Tuning a Minibinder Against a DUF4188 Domain-Containing Protein, Step by Step

The target was a DUF4188 domain-containing protein from Actinomycetes, and the sequence shown may be only one domain of it. The binder was a minibinder of 69 residues built from three helices joined by loops.

Target sequence: MADPQAVNMYRLTVAGPPGTRPEKGAVSGRHAADTDGDVTLFLIGLRLNRWRSIGAGLRVVRAMLRLLAGLHDDHESGYRGHRILFGPSPREVMVLQYWDGEDRLRAFATDPGHEHREAWRMFEQMARSGQGVGLWHEIYRVPPGGASSFYRDTPPIGLAAVAGLAPKPRGRRIRAHT

Starting binder sequence: MSKELYERVMEFLEIYAEGLEEAKKNGDEISKEKYSRYVAEFLMEIFGIKDPELRKEVRKLVKEVLEKR

Computed backbone of the complex, before any changes:
Amino acid sequence: MADPQAVNMYRLTVAGPPGTRPEKGAVSGRHAADTDGDVTLFLIGLRLNRWRSIGAGLRVVRAMLRLLAGLHDDHESGYRGHRILFGPSPREVMVLQYWDGEDRLRAFATDPGHEHREAWRMFEQMARSGQGVGLWHEIYRVPPGGASSFYRDTPPIGLAAVAGLAPKPRGRRIRAHT
Amino acid sequence: MSKELYERVMEFLEIYAEGLEEAKKNGDEISKEKYSRYVAEFLMEIFGIKDPELRKEVRKLVKEVLEKR
């Protein structure tokens, strides 16, 4: 069991059905995520526009990690999981989050709790200030039937991390009797 | 420090070393010592390194890599 205070990338990227573990490695064969949509995606990221601003970048990362730790422990939020991504360089960090609905995400973002308001305000202020750290976010509502996915020989990552894997047989095999 | 953690830290450190060189070229002044401290803290945060002895090892490694440049 991980330290309750220790929130790190491998723990934060494990957000799927019970019994699914990213450290188990690749799952053999062709799969799709066990869902076709009905999920809200939240992408939030930062970019160090100047290396001298790495201290400000550290503050943003710490705020993100604190929020994600709170989400990990909050079973009522509508949060389903996330994945932290590093861009082509350490200039860029992005968190992809999966939510049960945009209303649930927005309720979390406007929570009057001290950490929520402080972190959200900081994100917005930095995005406007241009102080060597750029911030961005995007929200996508994916309706039922709106998601298509394919996984081959990977662990359950991305959407599959929150919805699980289902086998995806190829159409080439011909059924012999009908 | 485990071999797996060392390799992950080194992978990021090479990129941060390139960042330091780019900052020098662009006139973005930051001391090697200050940059190294921030990088070490950044890595320990994202990898969730809490053990004091392991944190010392990471700081030492980051200093050796970034301040030799």

Structures and outcomes alike were computed, so every shift in binding described here is a prediction, not a laboratory result. The starting binder could not be placed on the target with confidence, so little could be said about which of its residues touched what. Each step below made one or more changes to the parent sequence, meaning the best design so far, and compared the result with it.

Step 1. The change was K50N, in the loop between the binder's helices 2 and 3. It swapped a long, positively charged side chain for a short, neutral, polar one. Lys50 had no reliable contacts, because the parent's placement was uncertain. Computed binding was essentially unchanged, and the parent sequence was kept. The new Asn50 came only marginally within reach of the target's Asn8. So slight a contact probably had little to offer, which would fit the flat result.

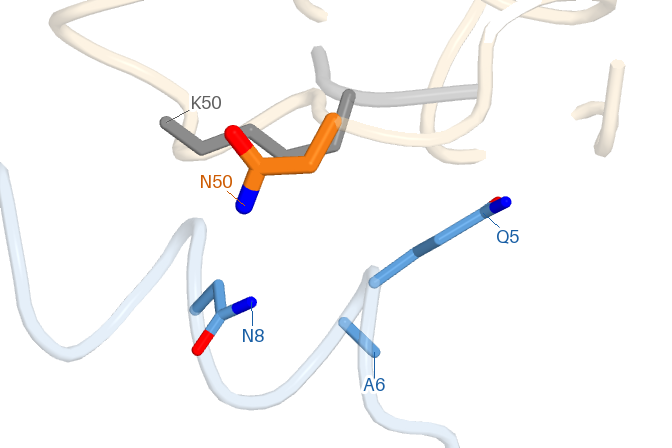
The K50N change, with the old side chain in gray, the new one in orange and the target's Gln5, Ala6 and Asn8 in blue. Dashes in these pictures mark polar contacts in a single prediction; only those that persist from model to model count as bonds in the text.

Step 2. Y16V replaced a large aromatic residue in helix 1 with a small aliphatic one. Again, the parent's uncertain placement left no dependable contacts for Tyr16. The variant was a poorer predicted binder, so Tyr16 stayed. Val16 could not be placed reliably either, so the contacts do not explain the drop. Loss of aromatic surface is one possible reason, but only a guess.

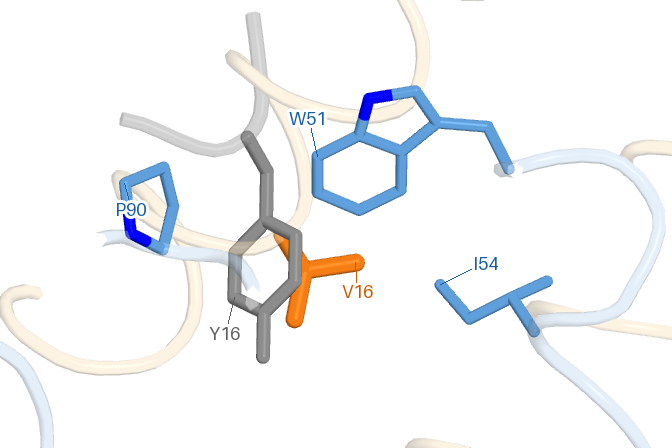
The Y16V change in helix 1, drawn with the target's Trp51, Ile54 and Pro90.

Step 3. I15F, one position earlier in helix 1, exchanged an aliphatic side chain for an aromatic one. Ile15 had no trustworthy contacts to compare against. The change was predicted to boost binding by a large margin, and Phe15 became part of the parent sequence. It now packed against the target's Arg11, Leu12, Phe86, Gly87, Ser89 and Pro90. The likely reason is that the larger, flat, greasy ring could cover more of this mostly nonpolar patch.

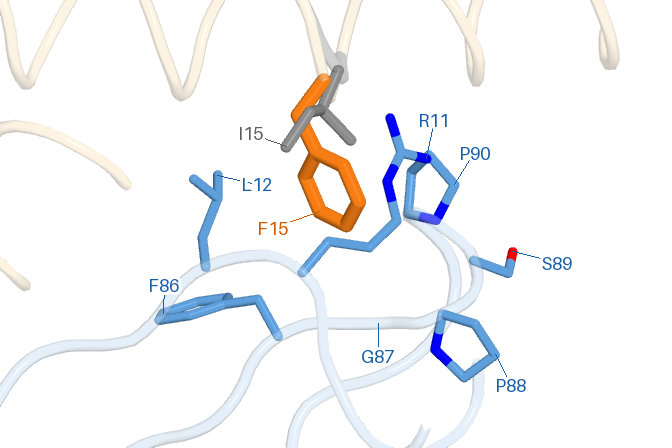
The I15F change, with the old binder laid onto the new pose and the target's Arg11, Leu12, Phe86, Gly87, Pro88, Ser89 and Pro90 drawn.

Step 4. Three changes in helix 2 were made together: K34E, Y35F and E45L. Lys34 had no lasting contact with the target. Tyr35 packed on the target's Trp51 and Ile54, while Glu45 packed on Arg62 and formed a salt bridge with it. The triple variant ranked higher than the parent sequence and replaced it. Glu34 still made no lasting contact, Phe35 kept Trp51 but not Ile54, and Leu45 packed on Val61, Arg62 and Leu65. The whole pose also shifted: binder Glu41 lost its packing on Leu58 and its salt bridge with Arg62, while binder Arg8 came to rest on the target's Tyr10. Leu45's new nonpolar contacts may have outweighed the lost charge pairing, but the gain cannot be assigned to any one change.

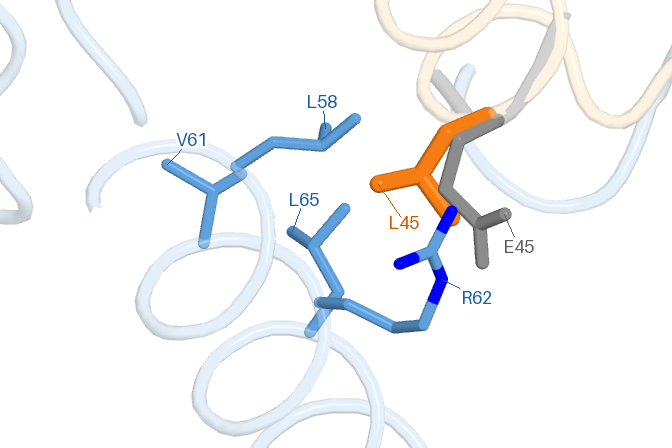
The E45L change, with the old binder laid onto the new pose and the target's Leu58, Val61, Arg62 and Leu65 drawn.

Step 5. E29N removed a negative charge from the loop between helices 1 and 2. Glu29 had only a marginal contact with the target's Arg52. Predicted binding held level, and the parent sequence was retained. Asn29 had the same faint contact with Arg52, which suggests that the charge at this position was doing little work.

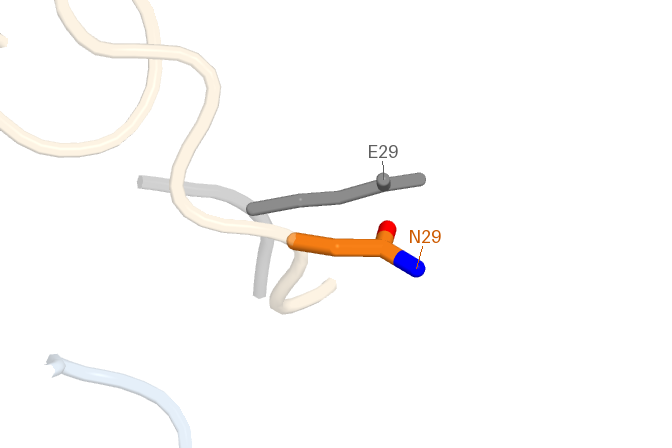
The E29N change in the loop between helices 1 and 2, where no target residue lies close enough to be drawn.

Step 6. F15Y added a hydroxyl group to the aromatic ring introduced at position 15. Phe15 packed on the target's Phe86, Gly87, Pro88, Ser89 and Pro90. With tyrosine there, the design ranked lower, and Phe15 remained. Tyr15 packed on Phe86, Ser89 and Pro90 and gained hydrogen bonds to the backbone of Gly87, Pro88 and Ser89, while binder Arg8 lost its contact with Tyr10. The new hydrogen bonds evidently did not pay off in the prediction. A plausible reason is that a purely nonpolar ring suited this spot better than a polar one.

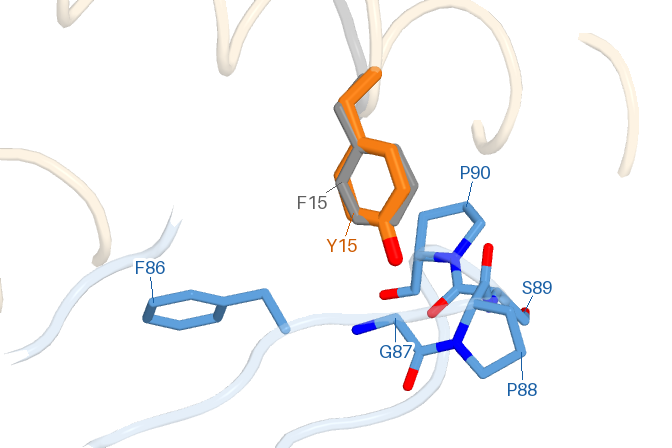
The F15Y change, with the old binder laid onto the new pose and the target's Phe86, Gly87, Pro88, Ser89 and Pro90 drawn.

Step 7. L45P put a proline late in helix 2, where Leu45 packed on the target's Val61, Arg62 and Leu65. Computed binding went down sharply, and Leu45 was kept. Pro45 touched only Leu65. Elsewhere, binder Tyr38 gained packing on Leu58, and the backbone of binder Glu41 formed a hydrogen bond to Arg62, without rescuing the design. Proline commonly disrupts helices, so strain in helix 2 probably added to the lost contacts.

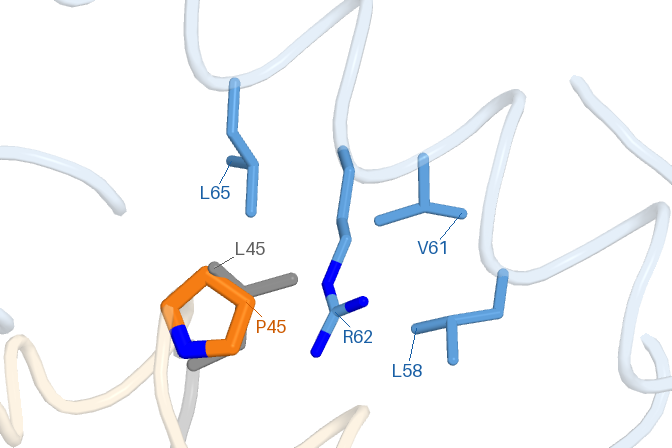
The L45P change in helix 2, drawn with the target's Leu58, Val61, Arg62 and Leu65.

Step 8. E7S shortened a charged side chain in helix 1 that had no lasting contact with the target. The variant came out level with the parent sequence, which was left as it was. Ser7 made no lasting contact either. Binder Asp28 lost its packing on the target's Arg50, with no visible cost. A position that does not reach the target would be expected to tolerate such a swap.

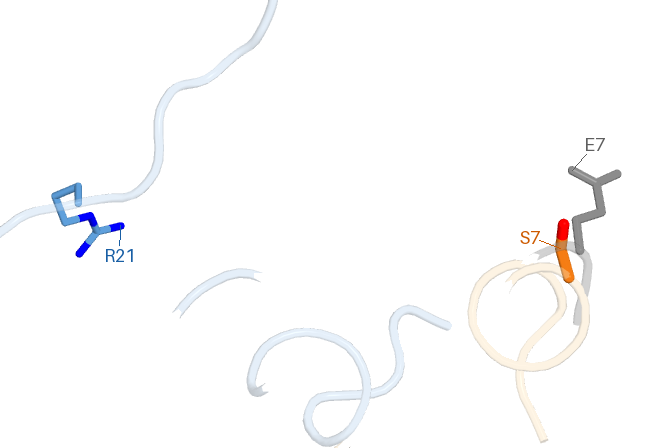
The E7S change in helix 1, drawn with the target's Arg21.

Step 9. I46T introduced a polar group late in helix 2. Ile46 packed on the target's Met9 and Phe86. The change was predicted to diminish binding severely, and it was not adopted. Thr46 kept Phe86 but lost Met9. Other contacts moved too: binder Glu41 gained packing on Leu58, Arg8 left Tyr10, and Asp28 lost both its packing on Arg50 and its hydrogen bond to the backbone of Trp51. Threonine is smaller and more polar than isoleucine, which probably made it a weaker partner for these nonpolar residues.

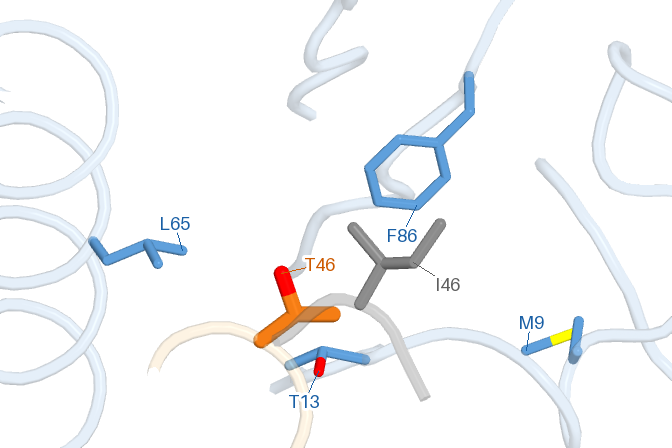
The I46T change, drawn with the target's Met9, Thr13, Leu65 and Phe86.

Step 10. Three changes spread over all three helices were tested at once: E7R, F35L and L54M. Glu7 and Leu54 had no lasting target contacts, while Phe35 packed on the target's Trp51. The combination was a far poorer predicted binder, and the parent sequence stood. Arg7 and Met54 still made no lasting contact, and Leu35 only grazed Ile54. The pose shifted: binder Tyr16 gained Ser89 and Glu29 gained a hydrogen bond to the backbone of Trp51, but Phe15 lost Ser89 and Pro90. Losing the aromatic contact with Trp51 may have contributed, yet this step alone cannot separate the three changes.

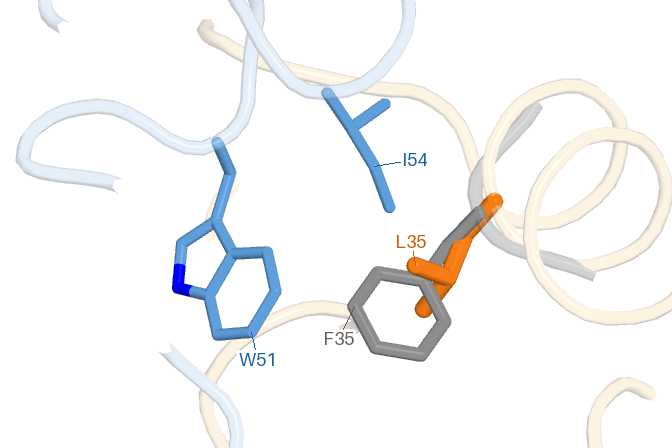
The F35L change, drawn with the target's Trp51 and Ile54.

Step 11. F35V, made alone, replaced the phenylalanine that packed on the target's Trp51 with a smaller aliphatic residue. Predicted binding fell by a wide margin, so Phe35 stayed in place. Val35 could not be positioned with confidence, leaving no contacts to compare. The result is consistent with a need for a large aromatic side chain facing Trp51.

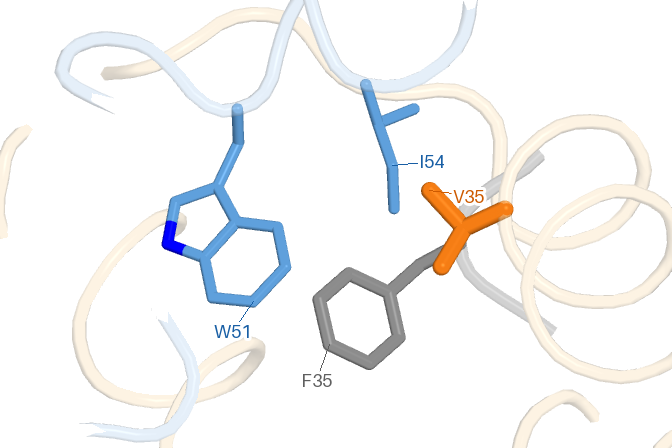
The F35V change in helix 2, drawn with the target's Trp51 and Ile54.

Step 12. Y38E swapped an aromatic residue in helix 2 for a negatively charged one. Tyr38 packed on the target's Ile54 and Gly55. The variant ranked lower than the parent sequence, which was kept. Glu38 still packed on Ile54 but no longer on Gly55. A charged side chain is probably a poor match for this nonpolar surface.

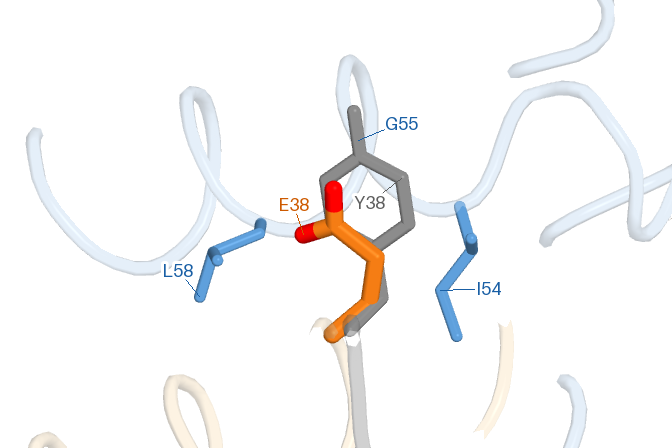
The Y38E change, drawn with the target's Ile54, Gly55 and Leu58.

Step 13. F12V trimmed an aromatic side chain in helix 1 that packed on the target's Phe86. The outcome was a poorer predicted binder, and Phe12 was retained. Val12 made only slight contact with Phe86, and binder Arg8 lost its packing on Tyr10. The smaller side chain likely left the Phe86 surface less well covered.

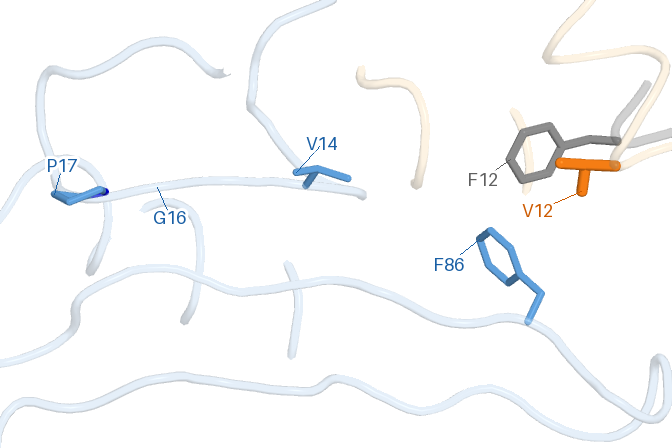
The F12V change, drawn with the target's Val14, Gly16, Pro17 and Phe86.

Step 14. F35K returned to the position facing the target's Trp51, this time replacing phenylalanine with a long, positively charged side chain. Computed binding dropped steeply, and the change was not carried forward. Lys35 had no confident placement. Lysine is long but not aromatic, so length alone did not appear to substitute for the ring.

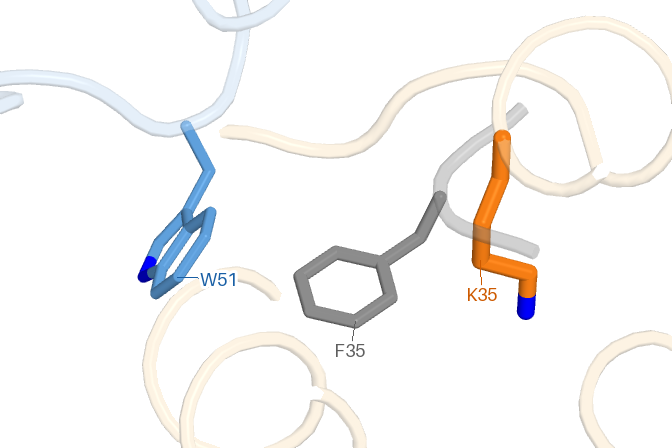
The F35K change, drawn with the target's Trp51.

Step 15. G19L added a bulky side chain in helix 1, where Gly19 had none. Through its own backbone, Gly19 formed a hydrogen bond to the target's Trp51. The change was predicted to diminish binding greatly, and the glycine stayed. Leu19 could not be placed reliably. The added bulk may have kept the backbone from coming so close to Trp51.

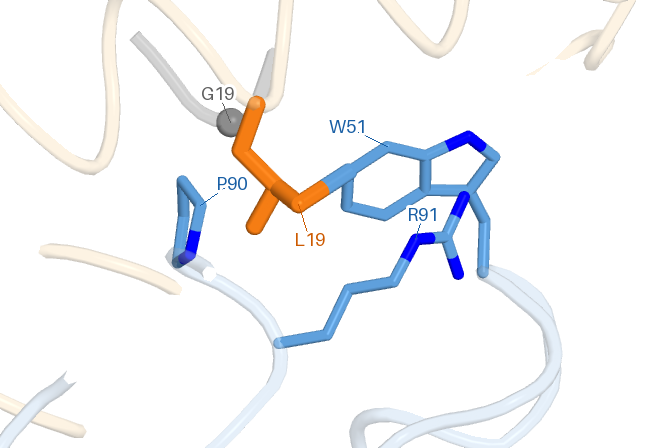
The G19L change, drawn with the target's Trp51, Pro90 and Arg91.

Step 16. E41Q removed a negative charge from helix 2 while nearly preserving size. Glu41 made only slight contact with the target's Leu58 and Arg62. The two designs were predicted to bind about equally well, and Glu41 was kept. Gln41 packed on Leu58, and binder Phe12 gained Met9. Against that, Arg8 lost Tyr10, Phe15 lost Phe86 and Asp28 lost Arg50. These gains and losses may have roughly offset one another.

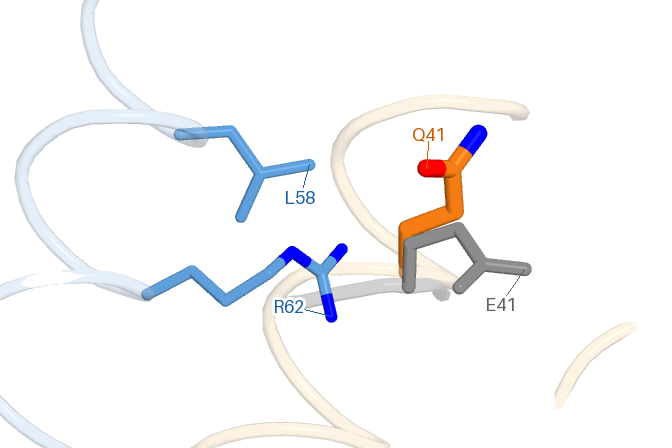
The E41Q change, drawn with the target's Leu58 and Arg62.

Step 17. V62A reduced a side chain in helix 3 that made no lasting contact with the target. The variant was a better predicted binder and became the new parent sequence. Ala62 made no lasting contact either, and the only noted difference was that binder Arg8 no longer packed on Tyr10. The contacts therefore do not explain the gain.

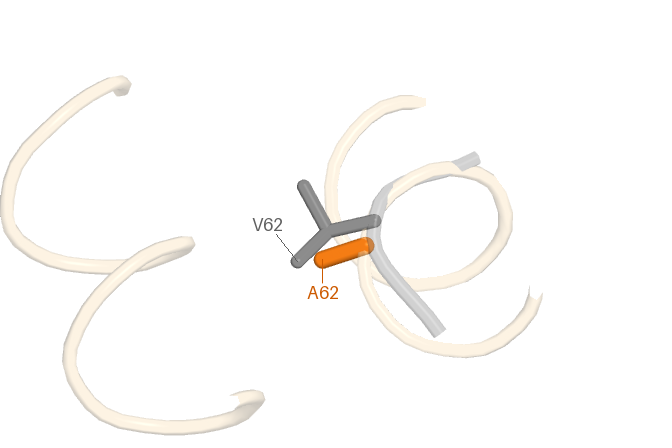
The V62A change in helix 3, where no target residue lies close enough to be drawn.

The V62A variant was the best design overall. It carried I15F, K34E, Y35F, E45L and V62A, and it ranked far higher than the starting binder. Unlike the start, its predicted interface was confident.

Final binder sequence: MSKELYERVMEFLEFYAEGLEEAKKNGDEISKEEFSRYVAEFLMLIFGIKDPELRKEVRKLAKEVLEKR

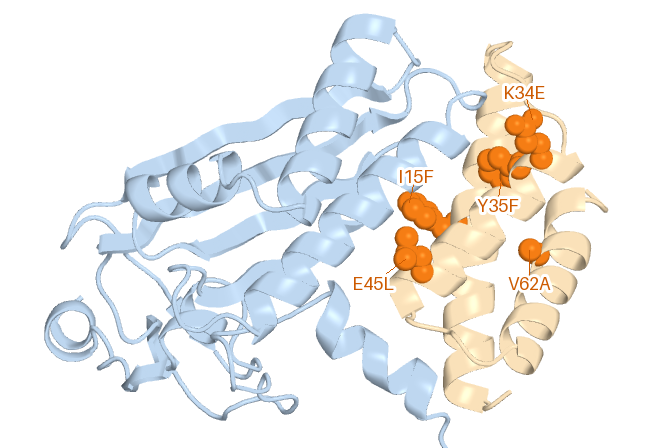
The whole final complex, with the target in pale blue, the binder in pale orange and the side chains that differ from the start as orange spheres.

What did this target want from a binder? The predictions favored a largely nonpolar face built from helices 1 and 2. Position 15 called for phenylalanine, which in the final model lay on the target's Pro88, Ser89 and Pro90; both isoleucine and tyrosine ranked lower there. Position 12 also favored phenylalanine over valine, against Phe86. At position 16, tyrosine outranked valine, and it packed on Pro90 in the final model.

Position 35 needed an aromatic side chain against Trp51. Valine and lysine each cost a great deal, and leucine did poorly within a combination. Whether phenylalanine truly beats tyrosine there is unsettled, because that swap arrived with two others. Position 38 favored tyrosine over glutamate beside Ile54 and Gly55, and position 46 favored isoleucine over threonine near Phe86. Leucine at position 45 suited Val61, Arg62 and Leu65 far better than proline did, but its advantage over the original glutamate was never isolated.

Glycine at position 19 was worth leaving alone, since its backbone bonded to Trp51. Polar contacts also framed the final interface: binder Glu22 and Asp28 both formed salt bridges with Arg91. Neither residue was changed, so their importance remains untested.

The things to avoid were proline late in helix 2, bulk at position 19, and polar or undersized replacements on the nonpolar face. Positions 7, 29, 41 and 50 tolerated the single changes tried, making them less promising places to look for large gains. Finally, V62A showed that a residue away from the interface can still matter to the prediction, even when the contacts do not say why.